Nanobody variants against a bacterial PilZ domain-containing protein

The target is a bacterial PilZ domain-containing protein: MGEMTQSLEISGVLVNENADSIPCKLVHVSEKGYLEIYTLDPVALGSRFQLVIQTPKIRTGLKVTSVRELGDSYHVEALPEESAMSIKAKIVEQKVRGFLK

The starting nanobody, numbered sequentially along its chain: DVQLVESGGGLVQAGGSLGLSCAASGTLGFPSRVGWYRQAPGKQREMVATSTSVGRTTYADSAKGRFTISRDNAKNTVYLQMNSLKPEDTAVYYCNYRVLRSTGELEDYWGQGTQVTVSS

Predicted structure:
């Protein structure tokens, strides 16, 4: 059986109100409507960012609802302003386009 | 497999300048952080400067205003321009590359180091 759910590997950037950029990787869009993200830099619980992904093109506000430190990286859960289902649909469509090149 | 090769080290008089280069073999991942670290005799390795794959930079206090990290993603190369060098900057300088995996783990790569010697 192995993998029951395949992780996403979508590169992005979290941009805060001070124009600081934090590189990140979106790895899961939850059925409960939140995103799971890994970052290289610390992210504070309750903080707000714009999530920017180039491919597929996504730009949405996020509110950080959970942070777990993993040594030199961080596991982050966040609620997006754009619905999680809409975000997932864009990602799925992009994967189909890449496969059919 | 990424291999890192530093170059540009050497002997320089205090007040002088040196540019270091770090060429990476293989594809640099994203998101990633590249950095320069140094180790003087009898001391622990310390961060000098880092740059993320989106260009966010961080400098040690000892390097601010004198050193500049940059990267050329097309050439898989990271640079450290060192100005106003002091004898205290004498150390082996190491290039480091870290890649964030989708598991949340970091893959770490180090070069062999290049000697920088600053004479009075």
């Amino acid at each position: 059986m192995g993998e029951m759910t395949q992780s996403l590997e979508i590169s992005g950037v979290l941009v805060n109100e001070n124009a600081d950029s934090i590189p990140c990787k979106l790895v899961h869009v939850s059925e409960k409507g939140y995103l799971e993200i890994y970052t290289l830099d610390p992210v504070a619980l309750g903080s707000r960012f714009q999530l920017v992904i180039q491919t597929p093109k996504i730009r949405t506000g996020l509110k950080v609802t959970s942070v777990r430190e993993l040594g030199d990286s961080y596991h982050v859960e966040a609620l997006p302003e754009e619905s999680a289902m809409s975000i997932k649909a864009k990602i799925v469509e992009q994967k189909v386009r890449g496969f059919l090149k | 497999d990424v291999q890192l090769v530093e170059s540009g080290g050497g002997l320089v008089q205090a007040g002088g300048s040196l540019g270091l280069s770090c060429a990476a073999s293989g594809t640099l991942g994203f998101p990633s952080r590249v950095g320069w670290y140094r180790q003087a005799p009898g001391k622990q390795r310390e961060m000098v400067a880092t740059s993320t794959s989106v260009g966010r930079t961080t400098y040690a206090d000892s390097a601010k205003g004198r050193f500049t990290i940059s990267r050329d993603n097309a050439k898989n190369t990271v640079y450290l321009q060192m100005n106003s060098l002091k004898p205290e900057d004498t150390a082996v300088y190491y290039c480091n590359y870290r890649v964030l995996r989708s598991t949340g783990e970091l893959e770490d790569y180090w070069g062999q180091g290049t000697q920088v010697t600053v004479s009075s």

Nothing here is a binding measurement; all structures and outcomes are computed predictions.

The first variant, T52→Y/S102→L, ranks worse than the starting nanobody, which remains the working design. Originally, T52 in CDR2 rests against target P23, and S102 in CDR3 hydrogen-bonds to target E9. Both swaps add bulk, and a leucine side chain cannot make that bond. The variant has no reliable placement on the target, so its new contacts are unknown.

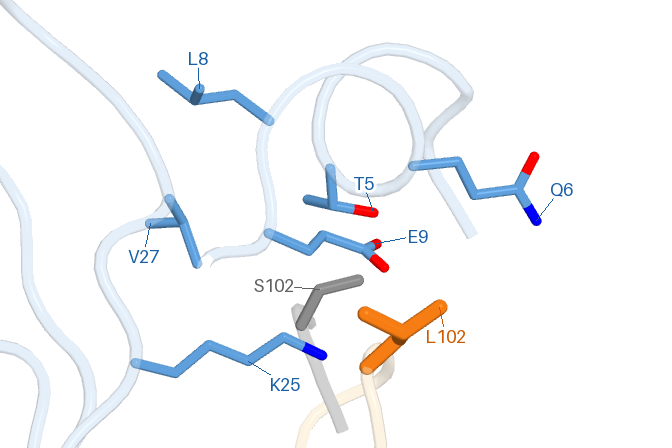
S102→L near target E9, K25 and V27, with the old side chain in gray, the new one in orange and target residues in blue. These views use one predicted model apiece and draw its polar contacts as dashes; the discussion ignores those that don't recur across predictions.

With P31→N/R98→K, computed binding goes up, and both swaps enter the working design. The CDR1 proline lies against target P23, C24 and K25. Asparagine stays against C24 and K25 while adding hydrogen bonds to target S11 and the C24 backbone. In CDR3, the arginine's salt bridge to target D72 dwindles to a glancing contact with lysine. The new amide seems the likelier source of the gain, though this pair cannot separate the effects.

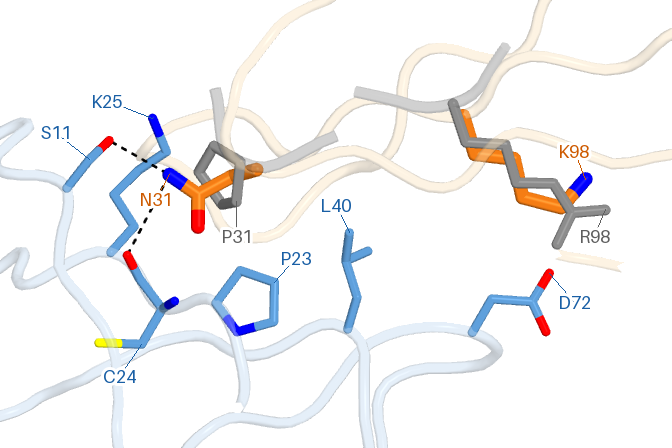
P31→N and R98→K with target S11, C24, K25 and D72.

S53→R/R101→D is predicted to be harmful and is dropped. Binder S53 only grazes target P23, and arginine finds no lasting partner. Binder position 101 stays at the fringe of target K25 and Y38, so the aspartate gains no salt bridge to that lysine. Binder L106 loses contact with target L40, but the contacts offer no clear explanation.

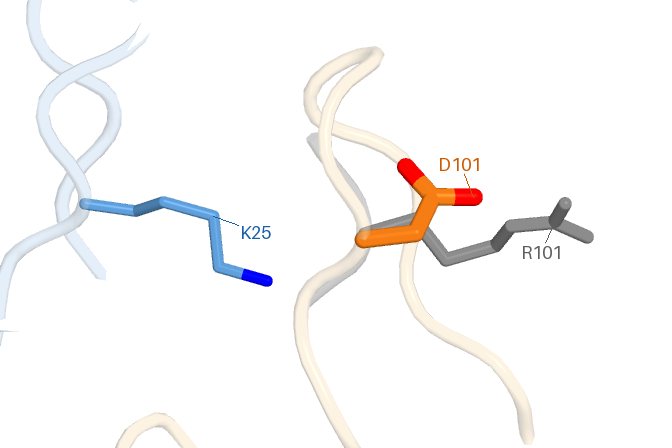
R101→D beside target K25.

With L100→Q, predicted affinity decreases sharply, so leucine stays. This CDR3 side chain sits against target K25, Y38, T39 and L40. Glutamine still reaches Y38 and L40, and it even hydrogen-bonds to the T39 backbone while its own backbone bonds to K25. Presumably these bonds do not repay the cost of stripping water from an amide in a largely nonpolar site.

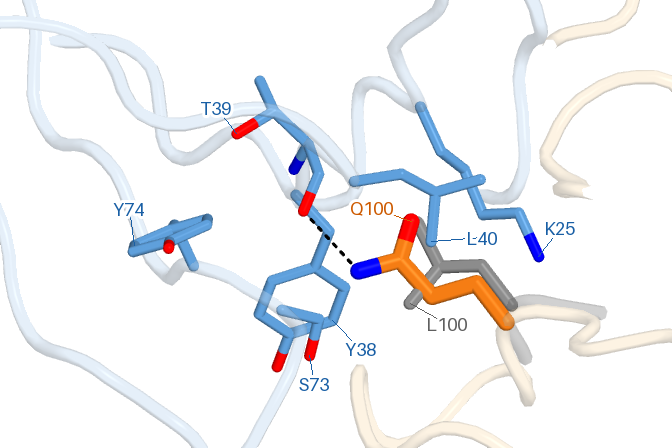
L100→Q among target K25, Y38, T39 and L40.

N31→R/R101→E gives a predicted loss and is not kept. Arginine leans on target P23 and gives up the asparagine's hydrogen bonds to target S11 and C24, while neighboring binder F30 comes away from target S11 and V13. The glutamate at 101 is as peripheral as the arginine it replaces. The disturbance in CDR1 probably matters more, despite new hydrogen bonds elsewhere to target D41 and D72.

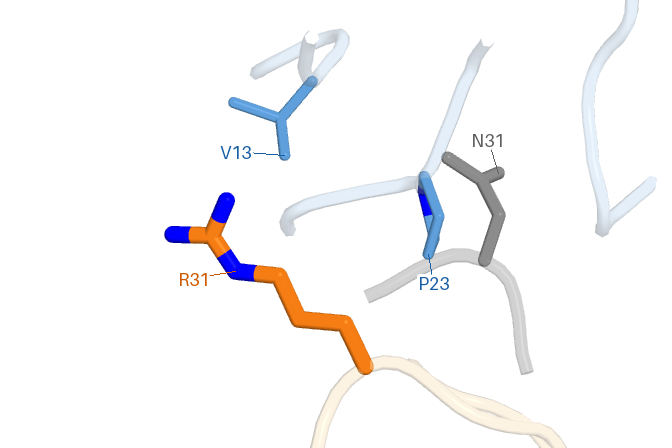
N31→R near target V13 and P23, with the old binder laid onto the new pose.

The variant N31→P/T103→G ranks worse, leaving the working design unchanged. Binder position 103 bonds to target Y38 through its backbone, and glycine preserves that bond. Proline touches target P23, C24, K25 and L40 but has no amide to offer S11 or the C24 backbone. Either the lost polar contacts or a more flexible CDR3 could be responsible.

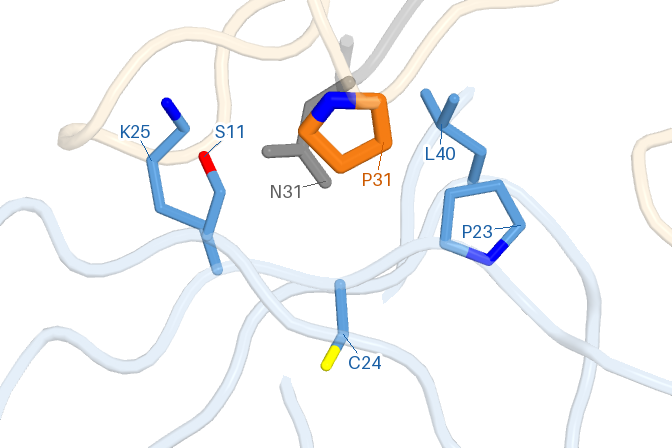
N31→P with target S11, P23, C24, K25 and L40.

R101→L/L106→A ranks better and becomes the working design. Leucine at 101, like arginine, only brushes target K25 and Y38. At 106, trimming leucine to alanine gives up target L40 and S73 but retains D72. Binder K98 now settles against L40 and forms a salt bridge with D72, although binder D108 also comes near that like-charged residue. The smaller side chain may make room for the lysine, but neither swap is tested alone.

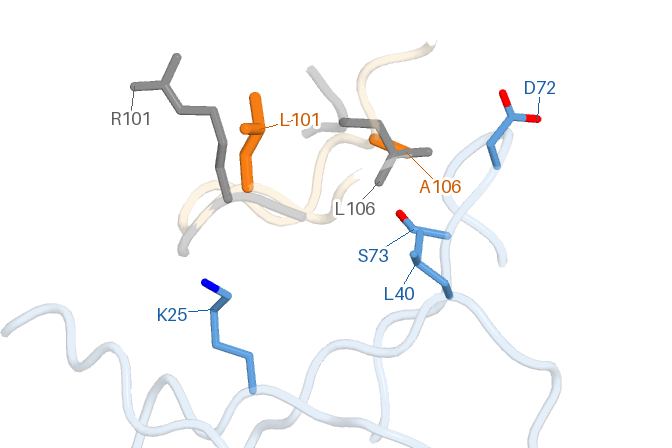
R101→L and L106→A with target K25, L40, D72 and S73.

On its own, N31→P brings a large predicted loss, and asparagine is retained. Proline rests against target P23 and K25, without the hydrogen bonds to target S11 and the C24 backbone. With no accompanying swap, this comparison isolates the preference for asparagine over proline. The likely reason is that a small, neutral amide suits these polar groups, although the ring's constraint on the backbone may also count.

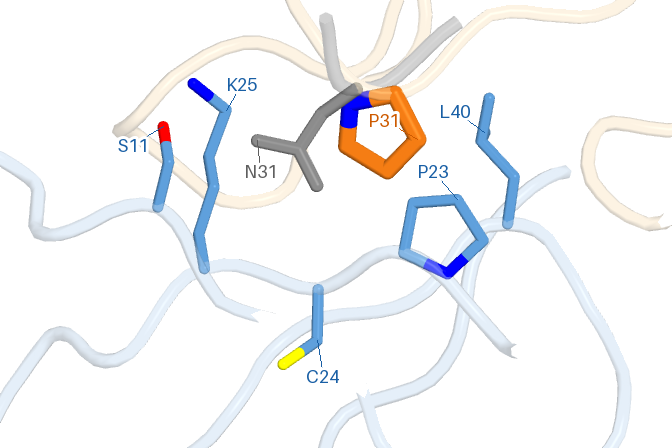
N31→P beside target S11, P23, C24 and K25.

After S32→F, computed binding goes down steeply, and the swap is discarded. The CDR1 serine is in marginal contact with target L40, and the phenylalanine merely skims target P23. Meanwhile binder N31 loses its packing against target C24, and binder L100 parts from target K25. The ring appears to unsettle nearby contacts without finding a useful surface of its own.

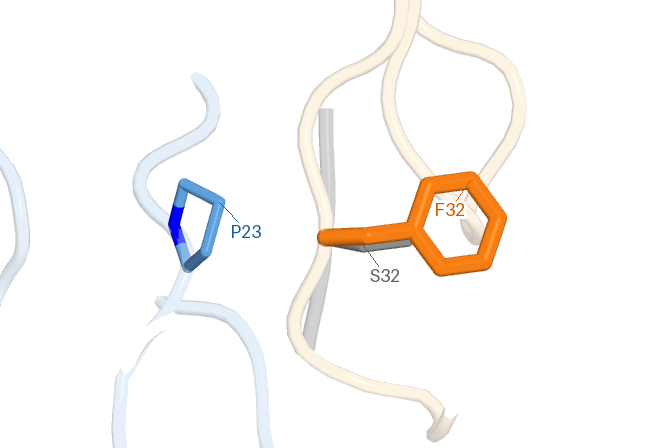
S32→F near target P23, with the old binder superimposed on the new pose.

F30→D/S32→Y ranks worse than the working design and is set aside. Binder F30 spreads across target S11, G12, V13 and P23, whereas aspartate reaches only S11. Tyrosine at 32 makes no more of target L40 than serine does. A short, charged group seems a poor substitute for a broad nonpolar face, though the bulk at 32 may contribute too.

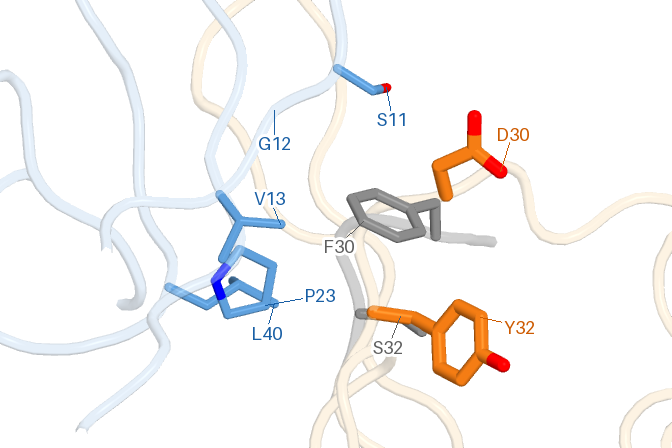
F30→D and S32→Y with target S11, G12, V13, P23 and L40.

The single swap F30→L is predicted to be very harmful, so phenylalanine stays. Leucine keeps target S11 and G12 and picks up target Q54, but lets go of V13 and P23. Binder V54 moves against target V13, and binder N31 loses its packing with target C24. Hydrophobicity alone is apparently not enough here; the reach and flatness of the ring probably matter.

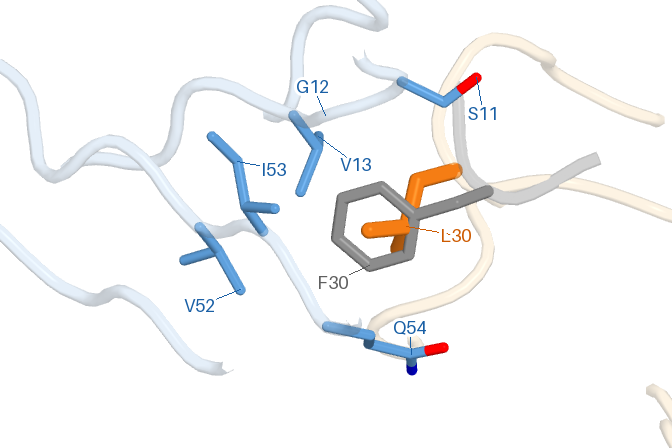
F30→L near target S11, G12, V13 and Q54, with the old binder laid onto the new pose.

L100→N/S102→T ranks far worse and goes no further. The leucine it removes lies against target K25, Y38, T39 and L40, and the serine bonds to target E9. The new complex is too uncertain to read contacts from. An amide at 100 recalls the glutamine result, but threonine's extra methyl at 102 cannot be ruled out as a cause.

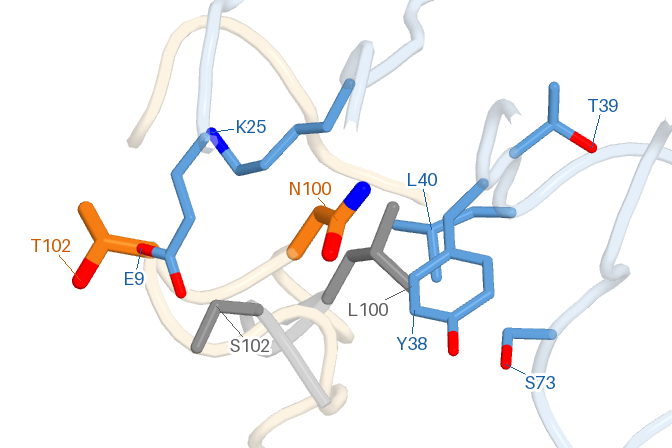
L100→N and S102→T with target E9, K25, Y38 and L40.

With N31→D/S53→T, predicted affinity decreases greatly, and neither swap is kept. Aspartate preserves the hydrogen bond to target S11 and gains a salt bridge with target K25, but loses C24. Threonine gives up the serine's faint contact with target P23. Binder F30 also slides off P23 toward target V52 and Q54, and binder R33 loses its bond to the target L40 backbone. An attractive charge pair does not guarantee a predicted gain, and the contacts do not settle which swap is responsible.

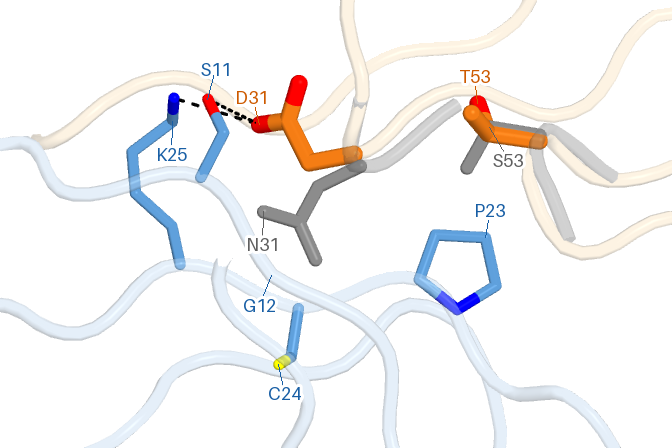
N31→D and S53→T near target S11, P23, C24 and K25, with the old binder overlaid on the new pose.

L100→F/S102→Y produces a large predicted loss, and the working design stands. Aromatic rings replace both the leucine beside target Y38 and L40 and the serine bonded to target E9. Crowding is plausible, but the prediction settles on no dependable binding arrangement in which to check it.

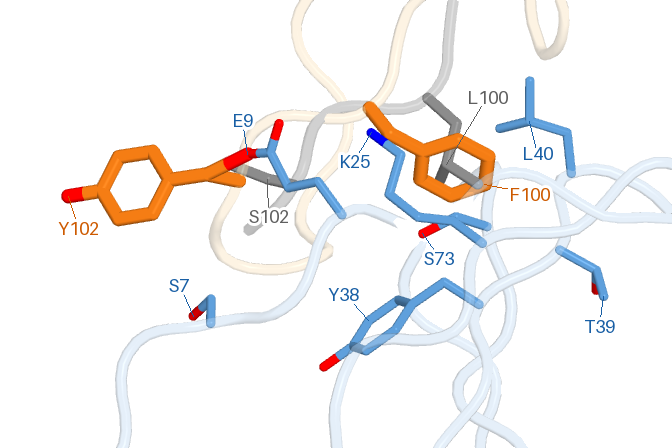
L100→F and S102→Y among target E9, K25, Y38 and L40.

The variant F30→A/L101→W ranks far worse and is not carried forward. Alanine hardly reaches target S11, G12, V13 and P23, the surface that phenylalanine covers. Tryptophan, for all its size, remains at the edge of target K25 and Y38. Binder N31 loses its hold on target C24, and binder R33 its bond to the target L40 backbone. Removing the ring at 30 is the likelier cause, in line with the leucine result there, though the tryptophan may share the blame.

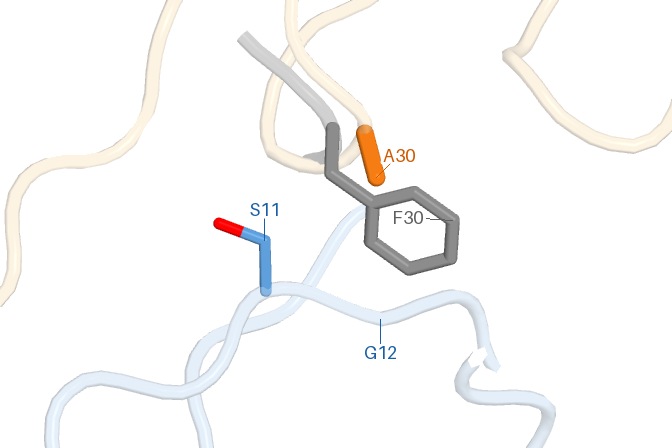
F30→A near target S11 and G12, with the old binder laid onto the new pose.

R33→F/G104→Q sends computed binding far down and is dropped. In CDR1, R33 forms a salt bridge with target D41, lies along target L40 and hydrogen-bonds to its backbone. Phenylalanine can supply neither polar interaction. Binder G104 bonds through its backbone to target S73, perhaps in a geometry that glutamine adopts less easily. The variant's position on the target is uncertain, so both explanations remain inferences.

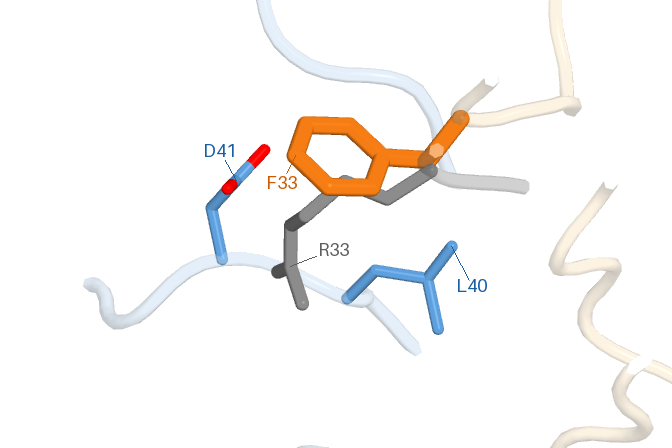
R33→F beside target L40 and D41.

The single swap L100→V is predicted to be helpful and joins the working design. Valine keeps the leucine's contacts with target Y38 and L40, gives up K25 and T39, and adds C24. CDR1 adjusts as well: binder F30 leaves target P23 for target V52 and Q54, and binder N31 releases target C24 to lie against S11. A smaller side chain that is still nonpolar may let the two loops seat more comfortably, though the contacts alone do not show why this exchange is favorable.

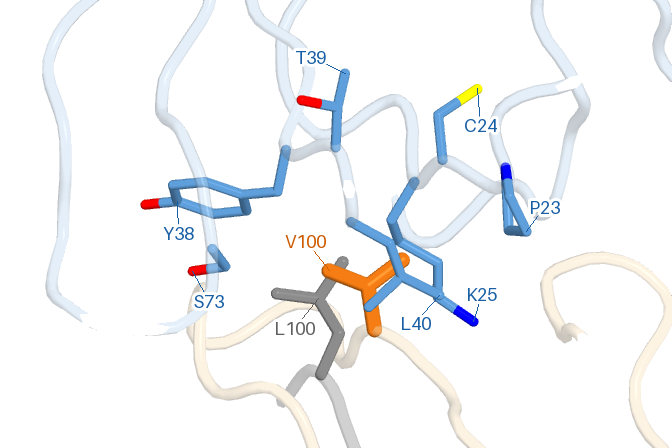
L100→V among target C24, K25, Y38, T39 and L40.

With N31→P/V54→S, predicted affinity decreases steeply, and the working design is unchanged. Proline forfeits the hydrogen bond to target S11 and only grazes target P23. In CDR2, the valine rests on target V13, whereas serine sits against target D20 and bonds to the S21 backbone. The whole binder shifts, and its F30 comes off target S11, G12 and V52 while regaining P23. The outcome agrees with the other prolines at 31, but the serine may add to it.

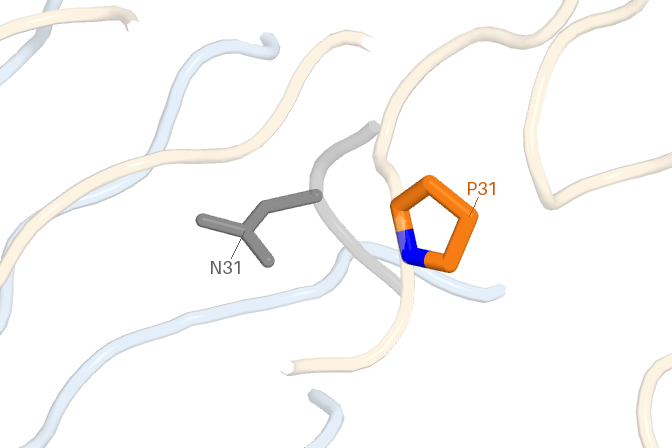
N31→P with the old binder superimposed on the new pose, where no target residue is near enough to draw.

The best design overall carries P31→N/R98→K/L100→V/R101→L/L106→A, ranks far better than the starting nanobody and has a confidently predicted interface. Its sequence is: DVQLVESGGGLVQAGGSLGLSCAASGTLGFNSRVGWYRQAPGKQREMVATSTSVGRTTYADSAKGRFTISRDNAKNTVYLQMNSLKPEDTAVYYCNYKVVLSTGEAEDYWGQGTQVTVSS

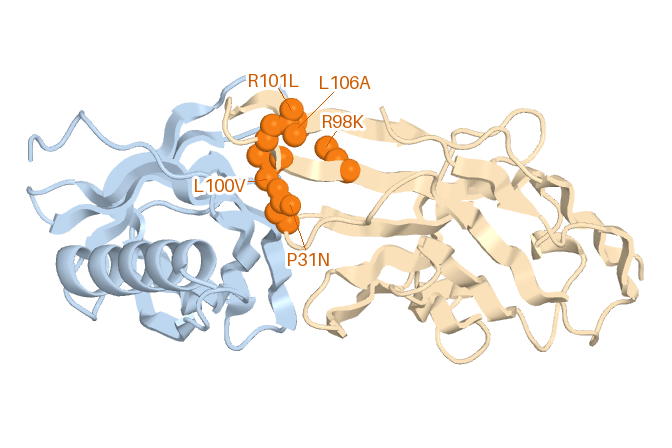
The whole final complex, with the target in pale blue, the binder in pale orange and the side chains that differ from the start as orange spheres.

Against this target, the predictions favor two nonpolar anchors and a small polar contact, each supported by single swaps. At binder position 30 they favor phenylalanine, spread over target S11, G12, V13, V52 and Q54; even leucine is a poor substitute. At binder position 100 they favor a compact aliphatic side chain against target Y38 and L40, with valine ahead of leucine and glutamine far behind. Variants carrying asparagine or phenylalanine there also rank far worse. At binder position 31 they favor neutral asparagine, hydrogen-bonded to target S11. Its bond to the C24 backbone appears dispensable, since the best design lacks it.

The evidence for the surrounding positions comes mostly from paired swaps and is less certain. The best design keeps binder R33 in a salt bridge with target D41, T52 against target S21 and P23, V54 on target V13, S102 beside target E9, and the G104 backbone bonded to target S73. It also places binder K98 against target L40 and a small alanine at 106 next to target D72. Binder position 101 stays peripheral whichever residue is tried there.

The predictions argue against shrinking the ring at binder position 30, placing proline or a charge at 31, adding an aromatic ring at 32, or making 100 polar or bulkier. They also give no reason to chase an extra hydrogen bond or salt bridge at the expense of the fit at 30, 31 and 100.